User: How does an antibody recognize a site where a proline- and alanine-rich loop, with little but backbone to hydrogen-bond to, lies among charged groups and hydrophobic patches? The target is the PRC barrel domain of ribosome maturation factor RimM from Salinispora arenicola.

Target: PEEFHDHQLVGLAVVTSAGERLGEIVRIDHAPAADLLVLRRPGDRDVLIPFVRAIVPEVDLAGGRVVVDPPGGL

Starting Fv: VH: EVTLKESGPALVKPTQTLTLTCTFSGFSLSALLVHLGWIRQPPGKALEWLANISYSDGKFYNPSLKNRLTISKDTSKNQVVLTMTNMDPVDTATYYCARTYFSEDAVWGQGTMVTVSS VL: DIQMTQSPSSLSASVGDRVTITCLASEDNIILLAWYQQKPGKAPKLLIYAHYYLNSGVPSRFSGSGSGTDYTLTISSLQPEDFATYYCQQASKSTLTFGGGTKVEIK

A model of the two together, with the target as the first chain:
Amino acid sequence: PEEFHDHQLVGLAVVTSAGERLGEIVRIDHAPAADLLVLRRPGDRDVLIPFVRAIVPEVDLAGGRVVVDPPGGL
Amino acid sequence: EVTLKESGPALVKPTQTLTLTCTFSGFSLSALLVHLGWIRQPPGKALEWLANISYSDGKFYNPSLKNRLTISKDTSKNQVVLTMTNMDPVDTATYYCARTYFSEDAVWGQGTMVTVSS
Amino acid sequence: DIQMTQSPSSLSASVGDRVTITCLASEDNIILLAWYQQKPGKAPKLLIYAHYYLNSGVPSRFSGSGSGTDYTLTISSLQPEDFATYYCQQASKSTLTFGGGTKVEIK
Repeated sequence: PEEFHDHQLVGLAVVTSAGERLGEIVRIDHAPAADLLVLRRPGDRDVLIPFVRAIVPEVDLAGGRVVVDPPGGL
Repeated sequence: EVTLKESGPALVKPTQTLTLTCTFSGFSLSALLVHLGWIRQPPGKALEWLANISYSDGKFYNPSLKNRLTISKDTSKNQVVLTMTNMDPVDTATYYCARTYFSEDAVWGQGTMVTVSS
Repeated sequence: DIQMTQSPSSLSASVGDRVTITCLASEDNIILLAWYQQKPGKAPKLLIYAHYYLNSGVPSRFSGSGSGTDYTLTISSLQPEDFATYYCQQASKSTLTFGGGTKVEIK
């Protein structure tokens, strides 16, 4: 089984499916329903992205990025 | 095929401790994004969340029941265990275990009825 | 604690009707919102996850909408197999909370 550790995810760029870079993951918060990727955006407040397949369809460790598709945008 | 099955006593006396086991197959608790939880439903009433445990061993409890609940996992046995202390007749309910019930991979067990009576 | 006020508690409708069920959260801290269908004697079945994504095998007549504190489940054309009790469930950073349920009965 695959397992991601916080250090593998922290620092990855967060991009949309269209390739737009939103920011980077600065930490992982743990919550009852899912782990939460904490996205830091330039000049804006942090965003909590639920680490679930529908919202985070791809983790590309080699490319240094995470693809997100959040409901209703960010 | 993913399956979950709840097991434990059907009848518990007031003040006793309830121990419920969820035995699962078709996946690993160490698999990415897996969370298992316990939910109960008194007869004719709404669903109530009790506790969750994550693949990374994070444990979360309903705050109104926090001091009565303990959740744990045994990955070698494919089991998640819930204990609930000081049972009372109001705790009579069907108890369900469920996997990752906020994602497309959600699976619920069939539930087990627990009656608390003297 | 986030309270989820689900309304109506029950409704009667005919096959073919459009049905809406609402959940109102006491706080705007919801990260994930799900909708479940439950038939008597059965475990709940996930319909909608992550606010508006349809679970596999769920007919397209079901849809979820809303944000913040107001969420709605819509059945665009009610079918005989849709008579059941429906629940919303919120997930926040710390808790999970179910709504009180909506029983949908045939008129």

Expert: It has to cover nonpolar surface while giving partners to the polar groups it buries. All structures and binding changes here are computed, not measured. H: and L: mark the antibody's heavy and light chains, target residues have no prefix, and numbering is sequential along each chain. Every step starts from the parent sequence, the best design so far.

User: What do H:A31T and L:S94D do? H:Ala31 in CDR-H1 grazes Pro1 and Glu2, and L:Ser94 in CDR-L3 grazes Pro32.

Expert: Predicted binding is about the same, so the parent sequence stays. The threonine rests against Pro1, while the aspartate remains at the fringe of Pro32. These contacts may be too peripheral to matter.

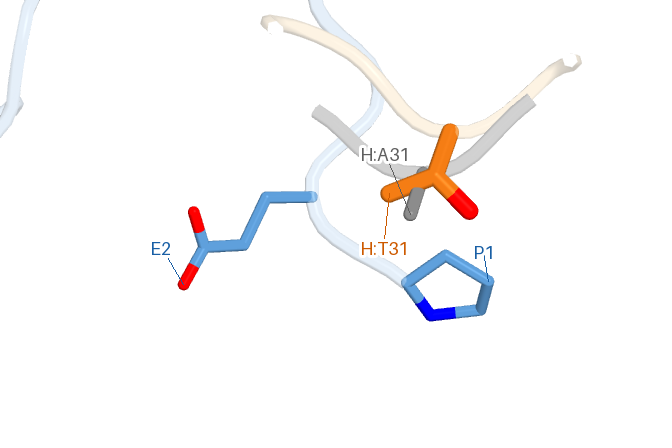
H:A31T beside Pro1 and Glu2, with the old side chain gray, the new one orange and target residues blue. The close-ups each come from a single predicted structure, whose polar contacts are dashed; the text follows the consensus of the predictions, so the two can differ.

User: Next come H:N52W, H:E104Y, L:Y52V and L:S92I. H:Asn52 hydrogen-bonds to the Pro32 backbone, H:Glu104 forms a salt bridge with Arg53, L:Tyr52 lies against Pro71, and L:Ser92 skims Ala31 and Pro32.

Expert: This ranks far worse and is dropped. No reliable pose emerges. Tryptophan may crowd the loop where asparagine fits, but any of the four substitutions could contribute.

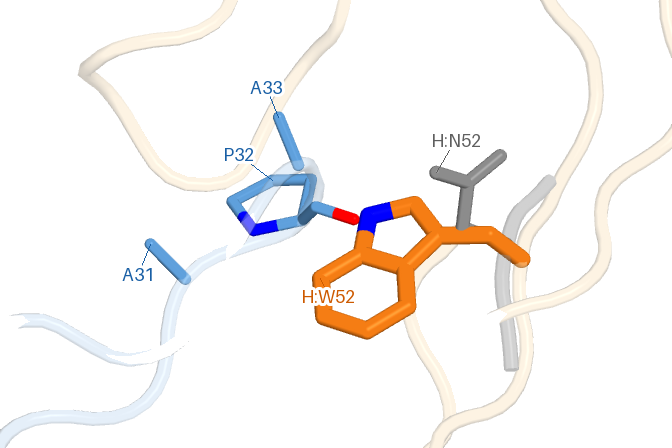
H:N52W near Ala31, Pro32 and Ala33, with the variant laid onto the earlier pose.

User: What about L:H51A alone? This CDR-L2 histidine has no consistent target contact.

Expert: The ranking hardly moves, and histidine stays. Alanine makes no lasting contact either, which probably explains the indifference.

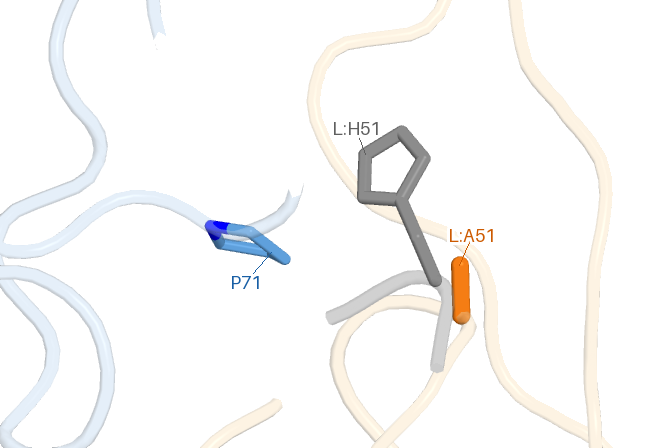
L:H51A shown with Pro71.

User: And H:L32D, L:I31V and L:T95V? H:Leu32 touches Phe4 and shares a backbone hydrogen bond with Glu2, L:Ile31 meets Leu36, and L:Thr95 brushes Pro32.

Expert: Predicted binding is essentially unchanged, and none is kept. Both valines preserve the old contacts, while the aspartate disengages. The leucine's contacts therefore seem dispensable here.

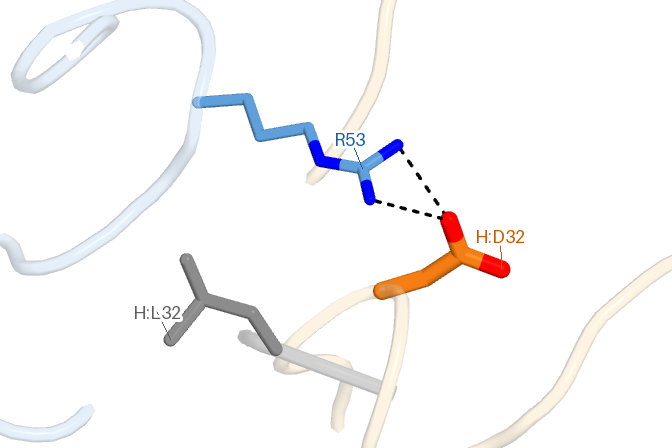
H:L32D near Arg53, with the old binder laid onto the new pose.

User: How do the aromatics H:S30W, L:K93Y and L:S94W fare? L:Lys93 pairs with Asp29 and touches Leu48. H:Ser30 grazes Glu2 and Glu3, and L:Ser94 grazes Pro32.

Expert: The variant ranks about level with the parent sequence, which stands. Tyrosine hydrogen-bonds to Asp29 and covers Leu36 and Leu48, perhaps offsetting the lost salt bridge. The tryptophans scarcely reach the target.

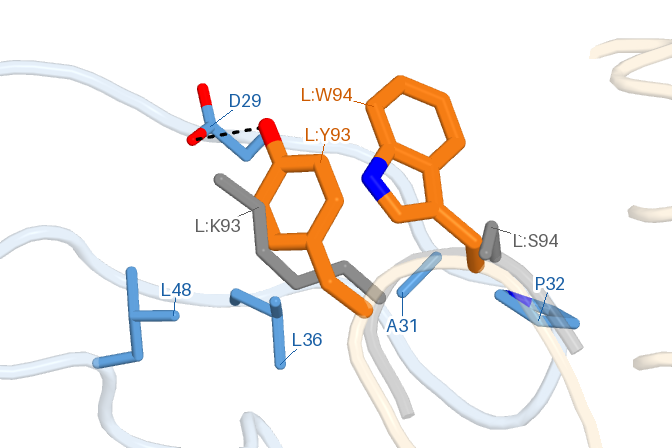
L:K93Y and L:S94W with Asp29, Pro32, Leu36 and Leu48.

User: H:G58N adds a side chain in CDR-H2, where glycine has no stable contact. What follows?

Expert: Predicted binding is stronger, and this becomes the parent sequence. The asparagine lies against His30 and hydrogen-bonds to it. As the only substitution, it earns the credit, probably by reaching a partner that glycine cannot.

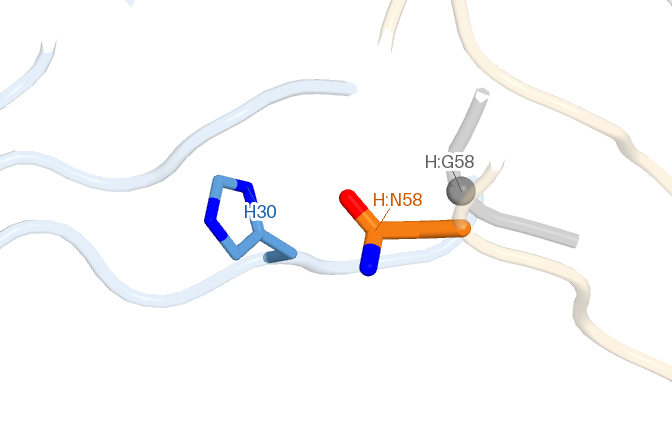
H:G58N beside His30.

User: What of H:F60L with L:I31L? H:Phe60 in CDR-H2 covers His30, Ala31 and Pro32, while L:Ile31 in CDR-L1 touches Leu36 and Pro50.

Expert: The pair ranks far worse and is discarded. The complex cannot be placed with confidence. Leucine may be a poor replacement for a flat ring against the loop, though this step does not separate the two changes.

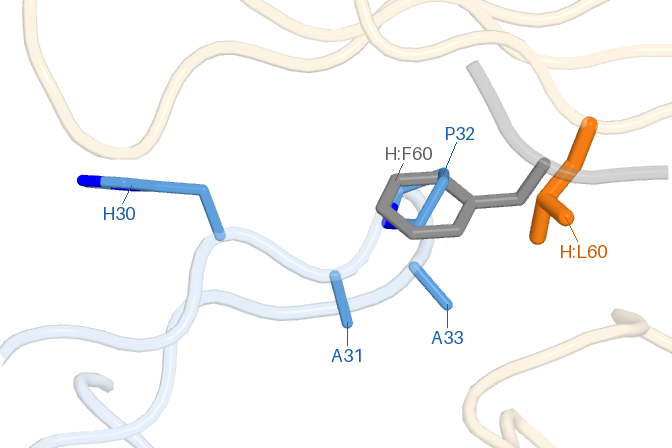
H:F60L with His30, Ala31, Pro32 and Ala33.

User: And L:L32I with L:L96F? L:Leu32 sits against Pro50, and L:Leu96 against Pro32 and Ala33.

Expert: There is little predicted difference, so both leucines remain. Isoleucine loses Pro50, and phenylalanine holds only Ala33. Elsewhere, Arg53 trades a salt bridge with H:Asp105 for hydrogen bonds to the CDR-H1 backbone, so gains may balance losses.

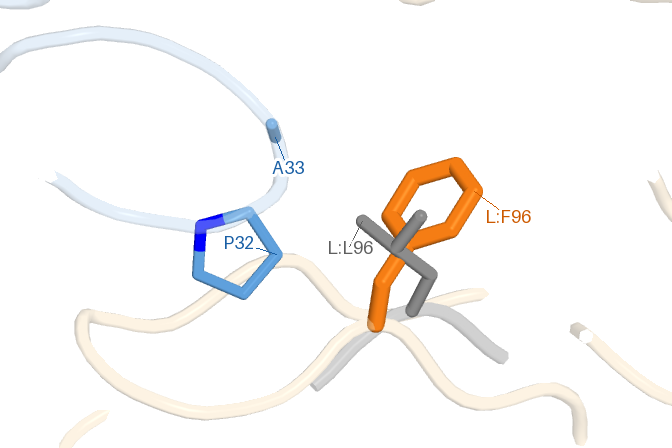
L:L96F beside Pro32 and Ala33.

User: The next step pairs H:L32F with H:S54D. H:Leu32 now touches Glu3, Phe4 and Phe51, whereas H:Ser54 has no regular partner.

Expert: It ranks better, and both carry forward. Phenylalanine meets the same residues, perhaps filling the aromatic patch more fully. H:Asp54 lands near Asp35, a normally unfavorable meeting of like charges. Neighboring contacts also shift, so the source of the gain is uncertain.

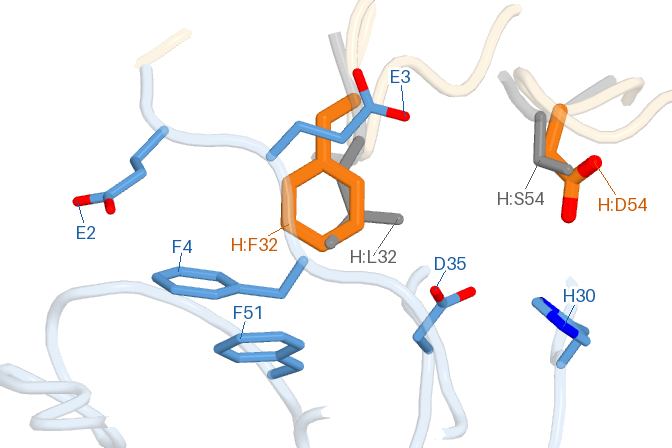
H:L32F and H:S54D with Glu3, Phe4, Asp35 and Phe51.

User: What happens with H:H35R and L:H51F? H:His35 in CDR-H1 contacts Ala33 and Ala34, and L:His51 now reaches Pro71.

Expert: Stronger predicted binding brings both into the parent sequence. Arginine keeps the alanine contacts, hydrogen-bonds to the backbone of Ala31, Pro32 and Ala34, and forms a salt bridge with Asp35. Phenylalanine stays on Pro71. A guanidinium group suits clustered carbonyls beside an acid, making arginine the likelier contributor.

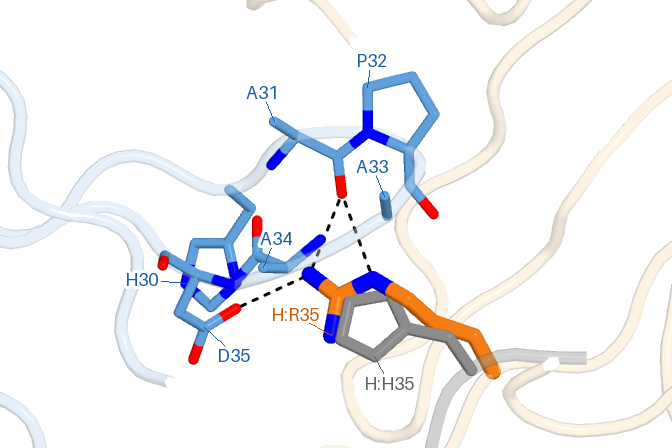
H:H35R with the target stretch from His30 to Asp35.

User: Then what does H:R35Y alone do, replacing that partner of the loop backbone and Asp35?

Expert: Predicted binding is far weaker, so arginine stays. Tyrosine still touches both alanines and hydrogen-bonds to Asp35, but the salt bridge and arginine's backbone bonds vanish, along with some CDR-H2 contacts to His30. One neutral hydroxyl apparently cannot replace a charged group with several donors.

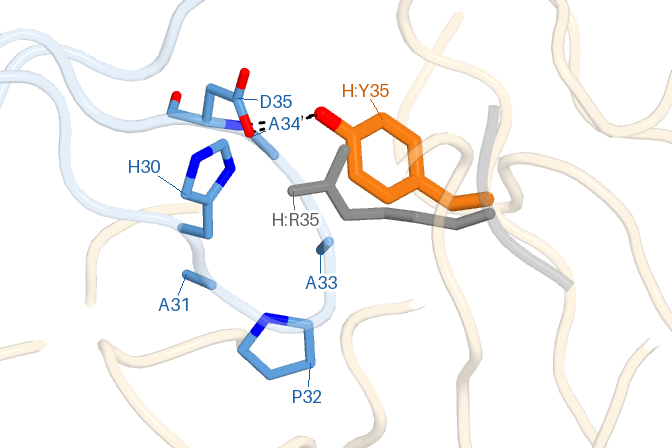
H:R35Y with the target stretch from His30 to Asp35.

User: How about H:S56R and L:K93R? H:Ser56 in CDR-H2 only brushes His30, and L:Lys93 currently rests on Leu48.

Expert: They rank about even with the parent sequence and are not adopted. H:Arg56 makes only glancing contacts. L:Arg93 keeps Leu48 and pairs with Asp29, but approaches Arg27. That repulsion, and His30 contacts lost elsewhere, may cancel any benefit.

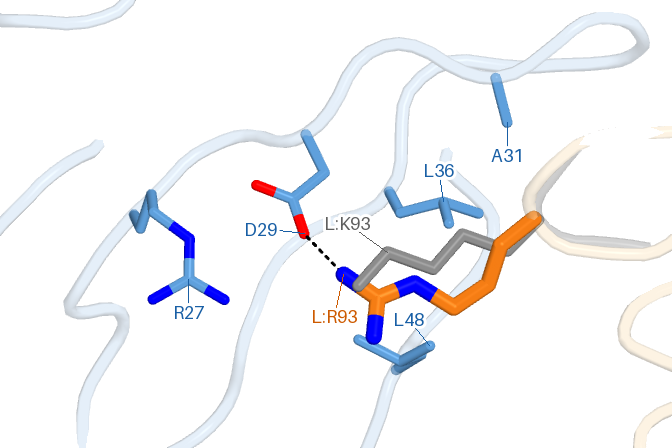
L:K93R with Arg27, Asp29, Leu36 and Leu48.

User: Suppose H:R35Y comes with H:N58D, L:I31L and L:S92D. H:Arg35 holds the loop backbone and Asp35, H:Asn58 bonds to His30, L:Ile31 touches Pro50, and L:Ser92 skims Ala31 and Pro32.

Expert: The combination ranks worse and is set aside. H:Asp58 retains His30, L:Leu31 shifts to Leu36 and Leu48, and L:Asp92 stays marginal. Tyrosine again lacks arginine's network, the probable cost, though the smaller drop suggests some compensation from the others.

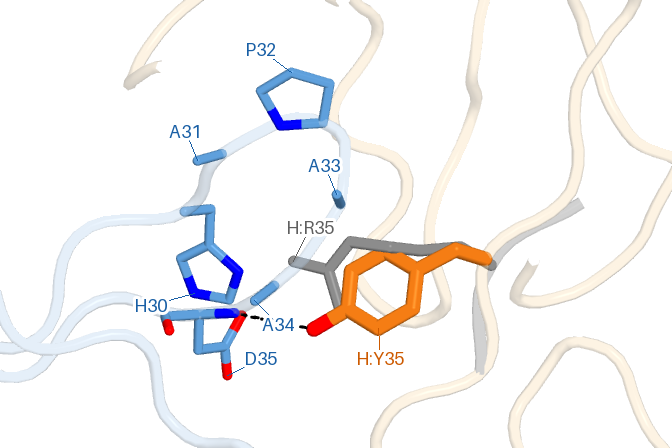
H:R35Y in this combination, shown with His30 through Asp35.

User: And H:Y55R with H:F60I? H:Tyr55 touches His30 and hydrogen-bonds to Asp35, while H:Phe60 spans His30 to Pro32.

Expert: Far weaker predicted binding rules the pair out, and there is no dependable pose to inspect. Both variants that replace H:Phe60 fare badly, suggesting that its ring matters, but losing the tyrosine could also hurt.

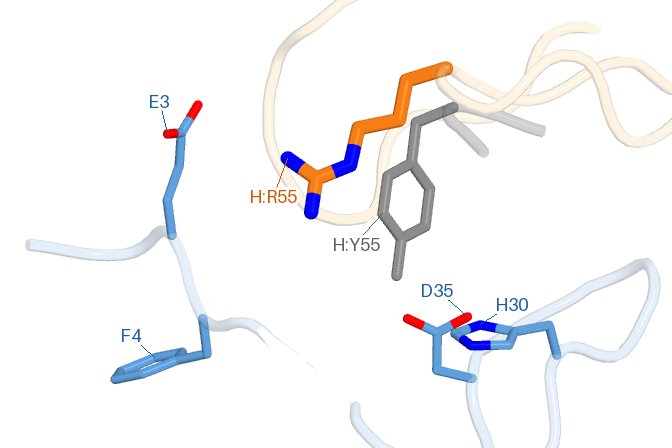
H:Y55R with Glu3, Phe4, His30 and Asp35.

User: What about H:S56R, L:I30T and L:I31L? H:Ser56 grazes His30, L:Ile30 has no persistent contact, and L:Ile31 lies on Pro50.

Expert: This ranks better and becomes the parent sequence. Arginine now forms a salt bridge with Asp6 and touches His30, although H:Asn58 loses its hydrogen bond there. Leucine settles on Leu36 and Leu48, while threonine stays off the target. The charge pair and hydrophobic fit may both help, but neither is isolated.

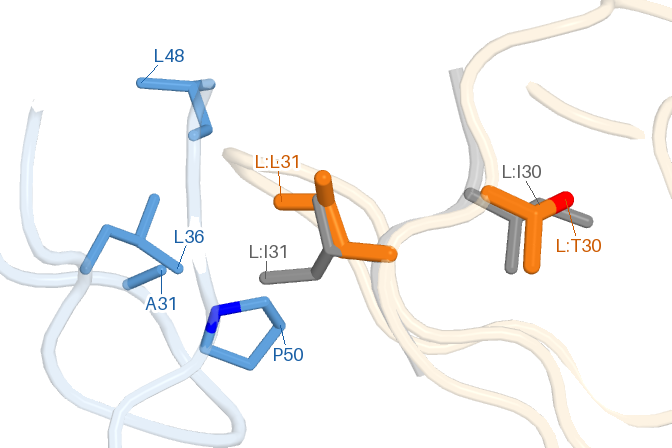
L:I31L and L:I30T with Ala31, Leu36, Leu48 and Pro50.

User: Now consider H:Y101K, H:F102D, L:Y53H and L:K93R. In CDR-H3, H:Tyr101 lacks a steady partner and H:Phe102 touches Ala33. L:Tyr53 contacts Ala54 and bonds to its backbone, and L:Lys93 pairs with Asp29.

Expert: Predicted binding is stronger, and all four are kept. H:Asp102 touches Val52 and engages Arg53 through a salt bridge and a backbone hydrogen bond. H:Lys101 stays uninvolved, and L:His53 keeps Ala54 without the bond. L:Arg93 contacts Asp29 and Leu48, still near Arg27. Pairing with Arg53 is a plausible reason, but the gain belongs to the group.

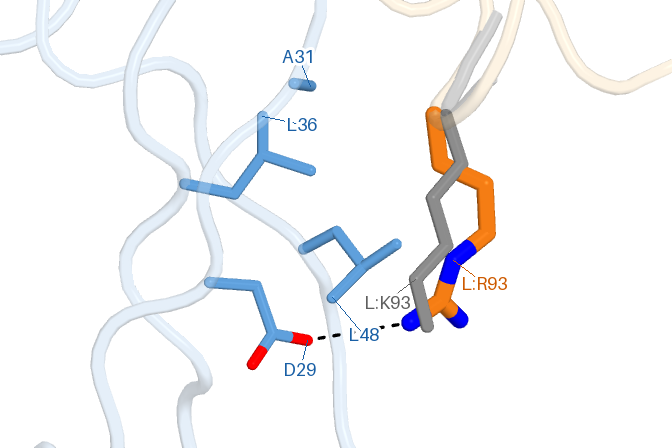
L:K93R with Asp29, Ala31, Leu36 and Leu48.

User: What comes of H:F32L with L:L32F? H:Phe32 covers Glu3, Phe4 and Phe51, and L:Leu32 covers Pro50 and Val52.

Expert: The swap ranks far worse, leaving the parent sequence intact. The heavy-chain leucine contacts Pro1 through Glu3 and misses both aromatics, while the light-chain phenylalanine hardly reaches Val52. H:Arg35 also loses backbone bonds to Ala31 and Ala34, so poor fit on the flanks may disturb the center.

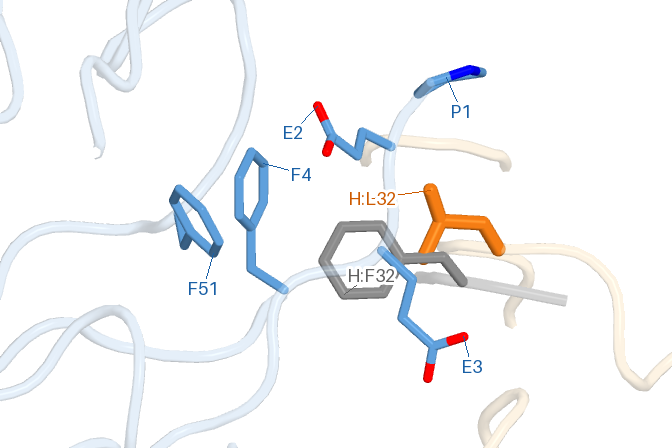
H:F32L with Pro1, Glu2, Glu3, Phe4 and Phe51.

User: And H:R56S, H:N58S and H:D102G? H:Arg56 pairs with Asp6, H:Asn58 touches His30, and H:Asp102 engages Val52 and Arg53.

Expert: Predicted binding holds roughly steady, and the parent sequence is retained. Both salt bridges disappear, but H:Ser58 still touches His30, which gains hydrogen bonds from H:Ser56 and H:Asp54. Either these compensate, or the bridges contribute less than their appearance suggests.

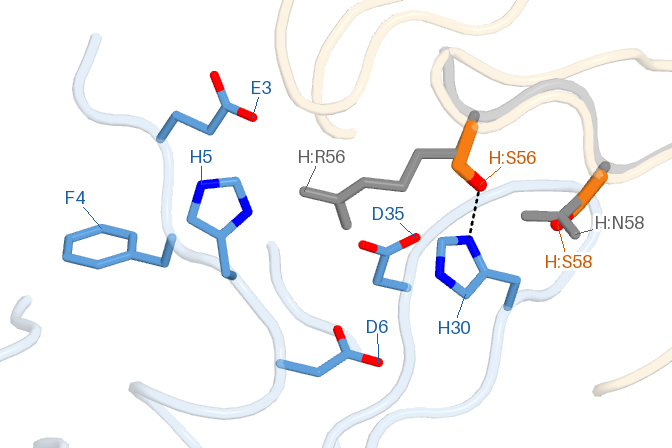
H:R56S and H:N58S with Asp6, His30 and Asp35.

User: Which design is best overall?

Expert: The one formed by adding H:Y101K, H:F102D, L:Y53H and L:K93R. It also inherits H:L32F, H:H35R, H:S54D, H:S56R, H:G58N, L:I30T, L:I31L and L:H51F. It ranks far better than the start, with a confidently predicted interface.

Final Fv: VH: EVTLKESGPALVKPTQTLTLTCTFSGFSLSAFLVRLGWIRQPPGKALEWLANIDYRDNKFYNPSLKNRLTISKDTSKNQVVLTMTNMDPVDTATYYCARTKDSEDAVWGQGTMVTVSS VL: DIQMTQSPSSLSASVGDRVTITCLASEDNTLLLAWYQQKPGKAPKLLIYAFYHLNSGVPSRFSGSGSGTDYTLTISSLQPEDFATYYCQQASRSTLTFGGGTKVEIK

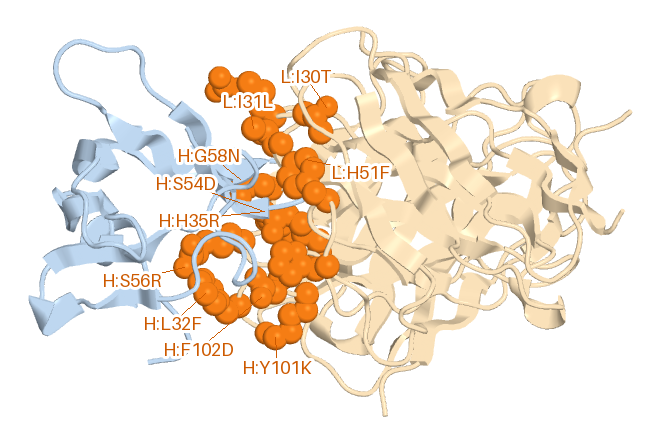
The final complex, with the target pale blue, the binder pale orange and side chains that differ from the start as orange spheres.

User: So what does this target want from a binder?

Expert: Most clearly, the predictions favor H:Arg35, which donates hydrogen bonds to the central loop's backbone and pairs with Asp35. Around that loop they favor small polar side chains, H:Asn52 at the Pro32 backbone and H:Asn58 at His30, alongside the rings of H:Tyr55 and H:Phe60. H:Trp49 and L:Leu96 also cover Pro32.

On the flanks, they favor hydrophobic residues of matching size: H:Phe32 at Phe4 and Phe51, L:Leu31 at Leu36 and Leu48, and L:Leu32 at Pro50 and Val52. Outlying salt bridges to Asp6, Asp29 and Arg53 appear replaceable.

The predictions argue against tyrosine in place of H:Arg35. Less certainly, because those substitutions come in groups, they also argue against enlarging H:Asn52, removing the CDR-H2 rings, or exchanging the side chains of H:Phe32 and L:Leu32.